The target is a small bacterial protein containing a DUF2949 domain. Its site is mostly helical, a hydrophobic patch bordered by charged side chains. The binder is an antibody Fv.

Target: MNNYVSREMIIYLFNVLGLDESTIELGIKLSLKNNTPLPILLWSYGMLTIEELDKLYSFLFQKMD

Starting Fv: VH: QVQLVQSGAEVKKPGSSVKVSCKASGGSFRDFGISWVRQAPGQGLEWMGWIIPIIGHTNYAQKFQGRVIITADESSNTAYMELNSLKSEDTAVYYCAKLNLPNEYTISDYNRNTLDIWGQGTMVTVSS VL: DIVLTQTPLSLPVSLGDQASISCRSSQSLLQSDGNSYLHWYLQKPGQSPKLLIYKVSNRFSGVPDRFSGSGSGTDFTLKISRVEAEDLGVYFCSQGGNTSPYTFGAGTKLELK

Predicted starting complex, target first:
Amino acid sequence: MNNYVSREMIIYLFNVLGLDESTIELGIKLSLKNNTPLPILLWSYGMLTIEELDKLYSFLFQKMD
Amino acid sequence: QVQLVQSGAEVKKPGSSVKVSCKASGGSFRDFGISWVRQAPGQGLEWMGWIIPIIGHTNYAQKFQGRVIITADESSNTAYMELNSLKSEDTAVYYCAKLNLPNEYTISDYNRNTLDIWGQGTMVTVSS
Amino acid sequence: DIVLTQTPLSLPVSLGDQASISCRSSQSLLQSDGNSYLHWYLQKPGQSPKLLIYKVSNRFSGVPDRFSGSGSGTDFTLKISRVEAEDLGVYFCSQGGNTSPYTFGAGTKLELK
Repeated sequence: MNNYVSREMIIYLFNVLGLDESTIELGIKLSLKNNTPLPILLWSYGMLTIEELDKLYSFLFQKMD
Repeated sequence: QVQLVQSGAEVKKPGSSVKVSCKASGGSFRDFGISWVRQAPGQGLEWMGWIIPIIGHTNYAQKFQGRVIITADESSNTAYMELNSLKSEDTAVYYCAKLNLPNEYTISDYNRNTLDIWGQGTMVTVSS
Repeated sequence: DIVLTQTPLSLPVSLGDQASISCRSSQSLLQSDGNSYLHWYLQKPGQSPKLLIYKVSNRFSGVPDRFSGSGSGTDFTLKISRVEAEDLGVYFCSQGGNTSPYTFGAGTKLELK
């Protein structure tokens, strides 16, 4: 695992934001291929709204503390 | 293999509270969550709520909202369910169960959000 | 909340019989990923529940192939091709997606005639 994809991202996307498994799996593949953070990649493909992206990054920044 | 061991039986008076513990071994709260399910004598299963410790996320059944507090201590690998303002109808066996979570290796392999491993149950009796 | 209605509530059988248990959901369980998050648990007398079938038709590890699940939308079925003594107990269907609250059916007691 690298800094583009984390377990916390995956669990938040799945259990909080409600993205399905196949969307997350595709997002992971594309994130690693394109060297783009998973949340940003999903947002750019229209799989997250800007509001959902903001919620996820707010959570991740709090977790870093 | 993950195992869940719960605290012992309790007898409580109406209006009091109970806090049941659920200690996990063979796995880390980074990898799974804990659901709480109860069963009144001779009755079916009733989901109370979950906690996903790695992200600090709780979700409670509407029936228990305001009376139940589910917490986890990652350092001791122990989850807790506290039920307040006990009534006789809260007499039940209380189970914790392992909530499967996705990760980067098993996103497509999954009995996810199933309750695959259950604790032995904790009988809570509420009587005057 | 999604209500799951199980029928029958009691199912008396002889060993070797085929058994069929129905679970009906108050609304469709089909998610955008094409999966229905409908699961089956077995609780044997004096034991904790154990996962049997997940996502309609997938047998959990160690579950014999005499157990099968089927269904779609709102109607789901658990079948046991030949009932054995170890299969006796109470069967629960449940639903719970990635964010949805879990609910359980009332249970079906599989018992000897």

Numbering runs sequentially along each chain. Binder residues are labelled heavy-chain or light-chain, and the rest are the target's. The patch includes I10, I11, F14, V16 and F59, with R7 and E8 on one side and acidic D20, E21 and E25 on the other. All structures and binding changes here are computed predictions, not measurements.

The first mutant is heavy-chain R112Y + light-chain Y37R. The original arginine, in CDR-H3, lies against F14 and forms a salt bridge with E21, which the CDR-L1 tyrosine only grazes. The predicted interface is more stable, and this becomes the working design. Heavy-chain Y112 keeps the F14 contact, while light-chain R37 pairs with both D20 and E21. The positive charge has effectively changed chains, probably to a better place for these acids.

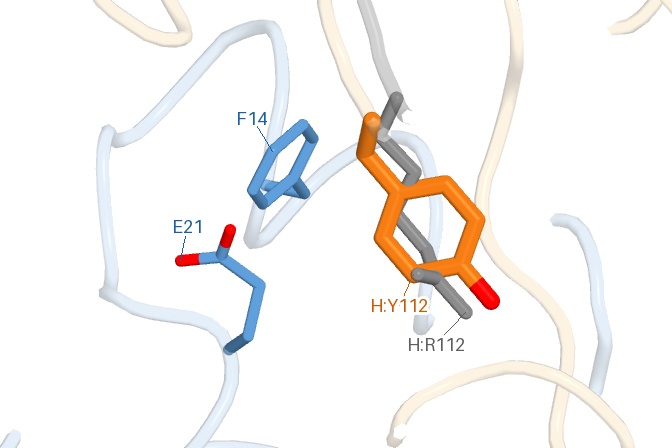
Heavy-chain R112Y beside F14 and E21, with the old side chain gray, the new one orange and target residues blue. These views use one predicted model apiece and draw its polar contacts as dashes; a bond that most other predictions lack is treated as absent in the text.

In heavy-chain I55V + light-chain R37Y, the CDR-H2 isoleucine being replaced touches E8, I11 and F59, and the arginine holds the new salt bridges. When this is modelled, the complex is destabilized. Valine trades E8 for Y12, and tyrosine meets F14 and hydrogen-bonds to E21, apparently a poor exchange for the charge pairing.

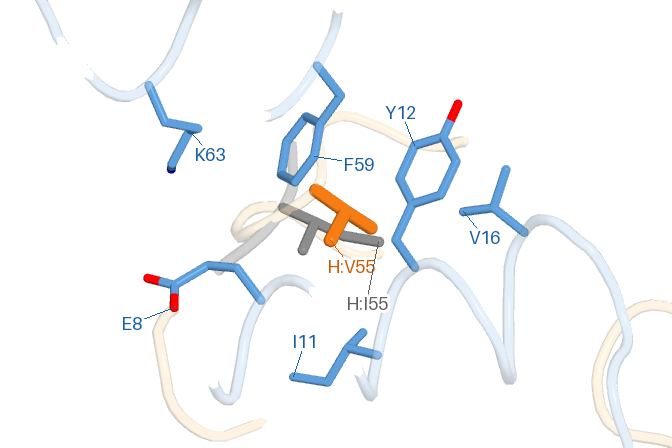
Heavy-chain I55V with E8, I11, Y12, V16, F59 and K63.

Heavy-chain I55D + light-chain N98S changes the same isoleucine and a CDR-L3 asparagine that hydrogen-bonds to the backbone of F14, G18 and L19. Applied to the working design, it strongly disfavors predicted binding. Aspartate retains only F59, and serine no longer reaches G18 or L19. A charge beside the hydrophobic patch and the lost backbone bonds could both be costly.

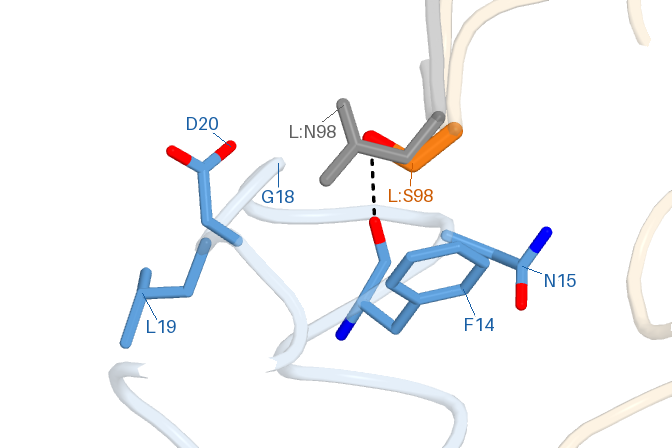
Light-chain N98S with F14, N15, G18, L19 and D20.

Next comes heavy-chain I54V + N103E + light-chain D33N. The isoleucine rests against R7, E8 and I11, the asparagine against R7, and the aspartate sits near the like charges of D20 and E21. Computed binding is about the same, so the working design stays. All three replacements make little side-chain contact, though valine keeps a backbone hydrogen bond to K63. Relief of repulsion may offset the lost packing.

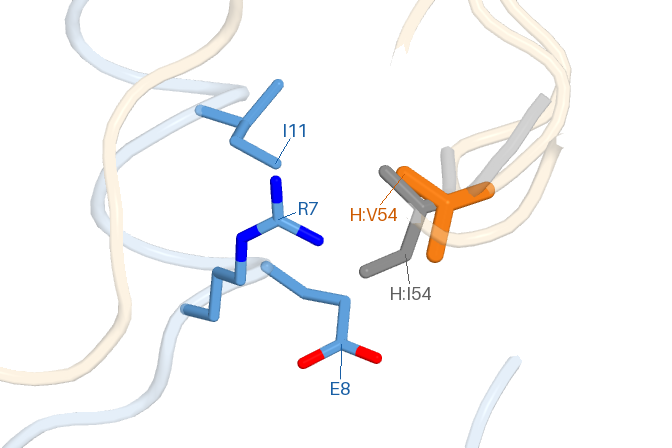
Heavy-chain I54V with R7, E8 and I11.

Heavy-chain I54H + N113Y replaces that isoleucine along with an asparagine that touches F14 and hydrogen-bonds to N15. The predicted consequence for complex formation is a loss. Histidine hydrogen-bonds to E8 but gives up the isoleucine's packing, and tyrosine bonds to E21 instead of N15. The new polar contacts seem not to repay the old ones.

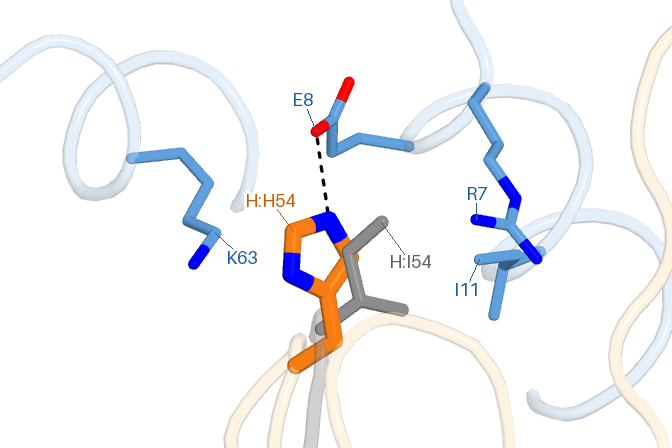
Heavy-chain I54H with R7, E8, I11 and K63.

Heavy-chain I55W + P102N alters the isoleucine over I11 and F59 and a CDR-H3 proline against I10 and F14. With these built in, the Fv is expected to be a much looser partner. The model cannot place it reliably, so there are no new contacts to read. Added bulk or the loss of proline's rigid, nonpolar ring might be responsible.

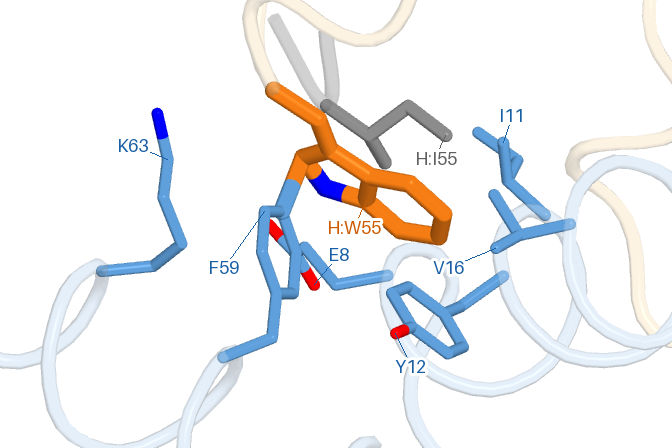
Heavy-chain I55W with E8, I11, Y12, V16, F59 and K63.

Heavy-chain I54Y + light-chain N98Q revisits the isoleucine beside R7 and E8 and the asparagine that grips the target's backbone. The modelled interface is less stable. Tyrosine preserves the packing and adds a hydrogen bond to E8, although heavy-chain I55 loses touch with that residue. Glutamine keeps only the hydrogen bond to L19. With the serine result, this suggests that asparagine's length suits the loop.

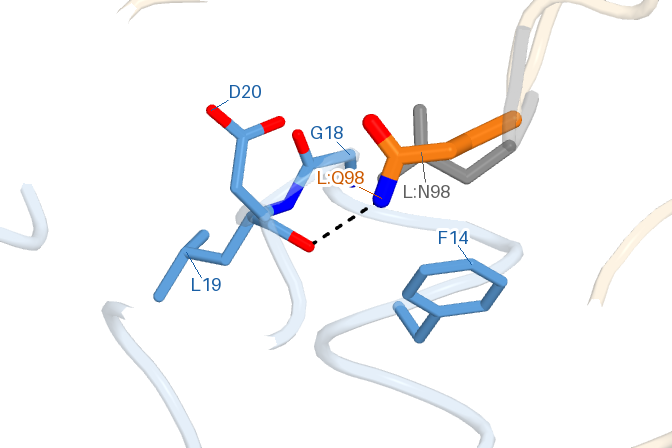
Light-chain N98Q with F14, G18, L19 and D20.

Light-chain S32N + R37L changes a serine hydrogen-bonded to D20 and the arginine bridging D20 and E21. In the model, the complex is destabilized. Asparagine merely brushes D20 and leucine makes no lasting contact, which probably leaves these acids short of partners.

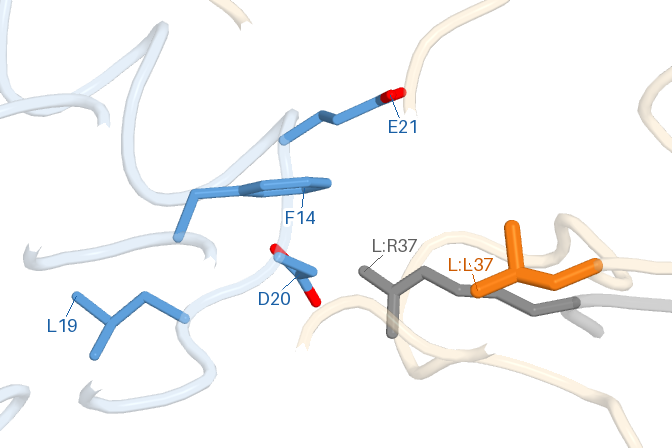
Light-chain R37L with F14, L19, D20 and E21.

Heavy-chain I107L + light-chain R37M pairs a change to the same arginine with one to a CDR-H3 isoleucine lying along E21, I24 and E25. The combination disfavors predicted binding. Leucine keeps I24 and E25 but loses E21, and methionine just skims F14. A long side chain without the charge appears insufficient.

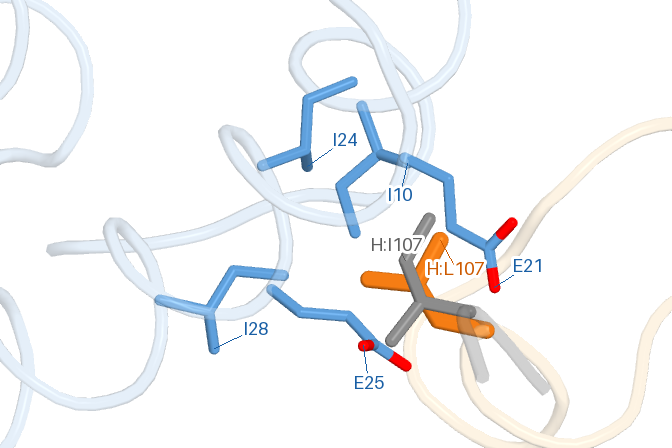
Heavy-chain I107L with I10, E21, I24, E25 and I28.

Heavy-chain L101I + light-chain R37G replaces a CDR-H3 leucine seated on I11 and, again, the arginine at the acidic pair. Set against the working design, its computed binding is inferior. The differently branched isoleucine hardly reaches I11, and glycine offers no side chain to the acids, so both may contribute.

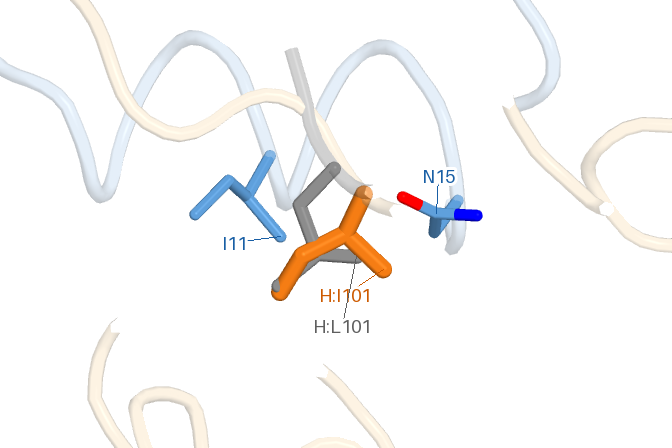
Heavy-chain L101I with I11 and N15.

In heavy-chain L101R + S108M, the outgoing residues are the leucine on I11 and a serine in faint contact with E25. The predicted result is a large loss, with no trustworthy binding geometry. A long, charged side chain over I11 is a plausible cause, though the methionine cannot be excluded.

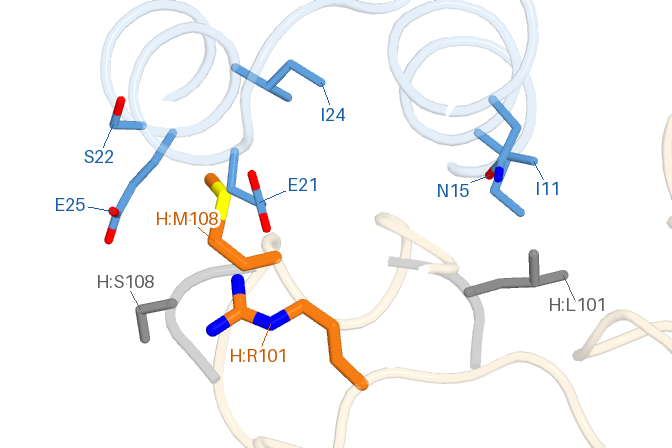
Heavy-chain S108M and L101R, laid onto the earlier design's pose, with I11, N15, E21, S22, I24 and E25.

Heavy-chain I55W + H57K changes two CDR-H2 residues, the isoleucine against E8, I11 and F59 and a histidine against V16. The target is expected to find this a much looser partner. Tryptophan actually extends its contacts to Y12, V16 and L56, and lysine still touches V16, but light-chain R37 loses its bridge to D20. Perhaps the large ring shifts the Fv enough to disturb the far side of the interface.

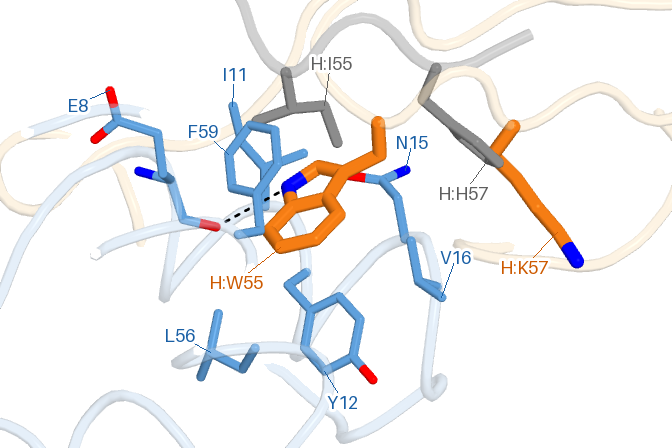
Heavy-chain I55W and H57K with E8, I11, Y12, N15, V16, L56 and F59.

Heavy-chain S108P + D109Y + Y112L lies entirely in CDR-H3. The serine grazes E25, the aspartate has no persistent partner, and the tyrosine rests on F14. The predicted interface is more stable, and this becomes the working design. Heavy-chain Y109 lies along E21, I24 and E25, with a backbone hydrogen bond to E25, while heavy-chain I107 lets go of E21 and I24. Leucine touches F14 and E21, and proline stays peripheral. Replacing an acid near an acidic surface with a ring probably helps, though the three mutations cannot be separated.

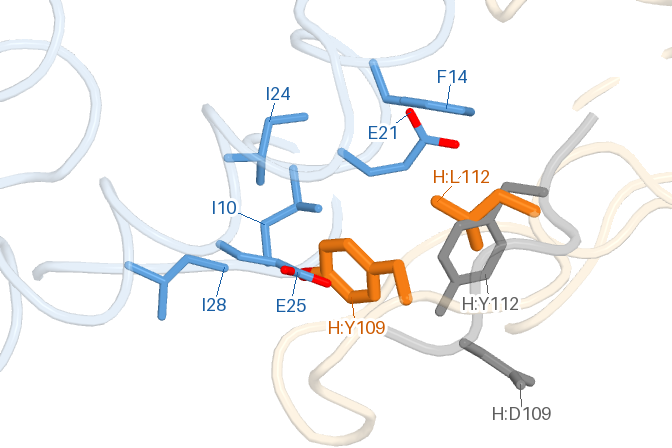
Heavy-chain D109Y and Y112L with I10, F14, E21, I24, E25 and I28.

Heavy-chain R30D + L101Y + light-chain R37H replaces a CDR-H1 arginine paired with E8, the leucine on I11, and the arginine paired with D20 and E21. The modelled complex is greatly destabilized. Aspartate makes only a backbone hydrogen bond to R7, and histidine scarcely meets E21. Tyrosine still touches I11, but heavy-chain P102 loses that contact and heavy-chain Y109 loses E25. Removing salt bridges on both flanks likely explains much of this.

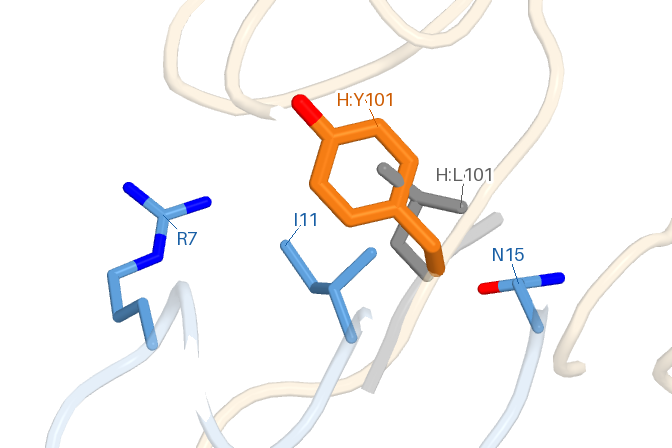
Heavy-chain L101Y with R7, I11 and N15.

Heavy-chain L101D + P102Q + Y109F changes the leucine and proline that together cover I10, I11 and F14, and the tyrosine along E21, I24 and E25. This strongly disfavors predicted binding, and the Fv finds no dependable placement. Polar groups over the hydrophobic patch seem a likelier cause than the missing hydroxyl.

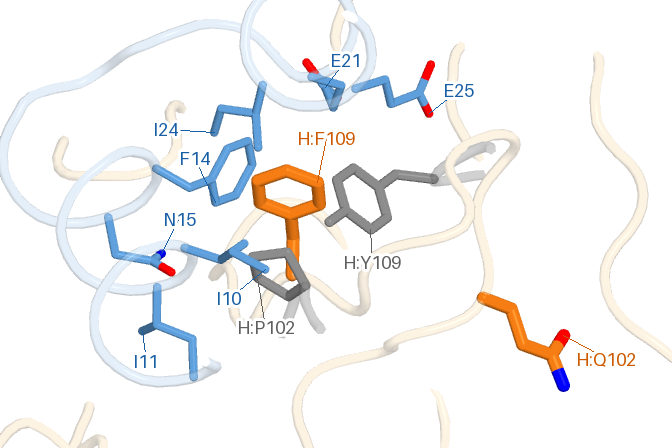
Heavy-chain Y109F and P102Q, laid onto the earlier design's pose, with I10, I11, F14, N15, E21, I24 and E25.

Light-chain S100G + Y102I changes two CDR-L3 residues, neither in regular contact with the target. Its computed binding is superior, and both mutations are carried forward. The new residues make no regular contact either, and light-chain D33 and N98 lose hydrogen bonds to S22 and F14, respectively. The contacts do not explain the gain, which might reflect loop conformation.

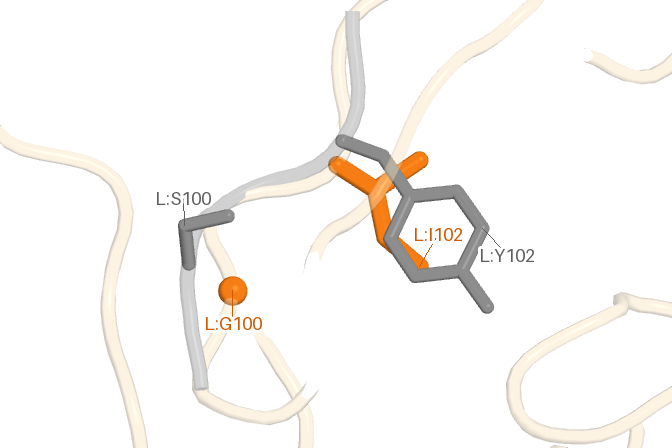
Light-chain S100G and Y102I, with no target residue close enough to be drawn.

That mutant is the best of the run, with a confidently modelled interface and predicted binding far better than at the start. It carries heavy-chain S108P + D109Y + R112L and light-chain Y37R + S100G + Y102I.

Final Fv: VH: QVQLVQSGAEVKKPGSSVKVSCKASGGSFRDFGISWVRQAPGQGLEWMGWIIPIIGHTNYAQKFQGRVIITADESSNTAYMELNSLKSEDTAVYYCAKLNLPNEYTIPYYNLNTLDIWGQGTMVTVSS VL: DIVLTQTPLSLPVSLGDQASISCRSSQSLLQSDGNSRLHWYLQKPGQSPKLLIYKVSNRFSGVPDRFSGSGSGTDFTLKISRVEAEDLGVYFCSQGGNTGPITFGAGTKLELK

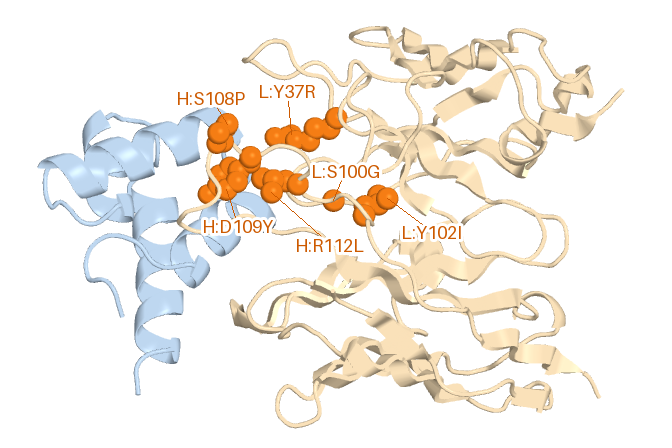
The whole final complex, with the target pale blue, the binder pale orange and side chains that differ from the start as orange spheres.

Since mutations always came in groups, the position-by-position lessons are inferences. The predictions favor moderately sized nonpolar side chains over I10, I11, F14 and F59, as in heavy-chain I55, L101, P102 and L112, and an aromatic ring at heavy-chain 109 along E21 and E25. Around that core they favor complementary charges: light-chain R37 for D20 and E21, heavy-chain R30 for E8, and heavy-chain D31 and E104 for R7, although the last two were never varied. Short polar side chains supply hydrogen bonds, from light-chain N98 to the backbone of G18 and L19, light-chain S32 to D20, and heavy-chain N113 to N15.

The predictions argue against charged or polar replacements over the hydrophobic patch, tryptophan at heavy-chain 55, a shorter or longer side chain at light-chain 98, and giving up the arginine at light-chain 37.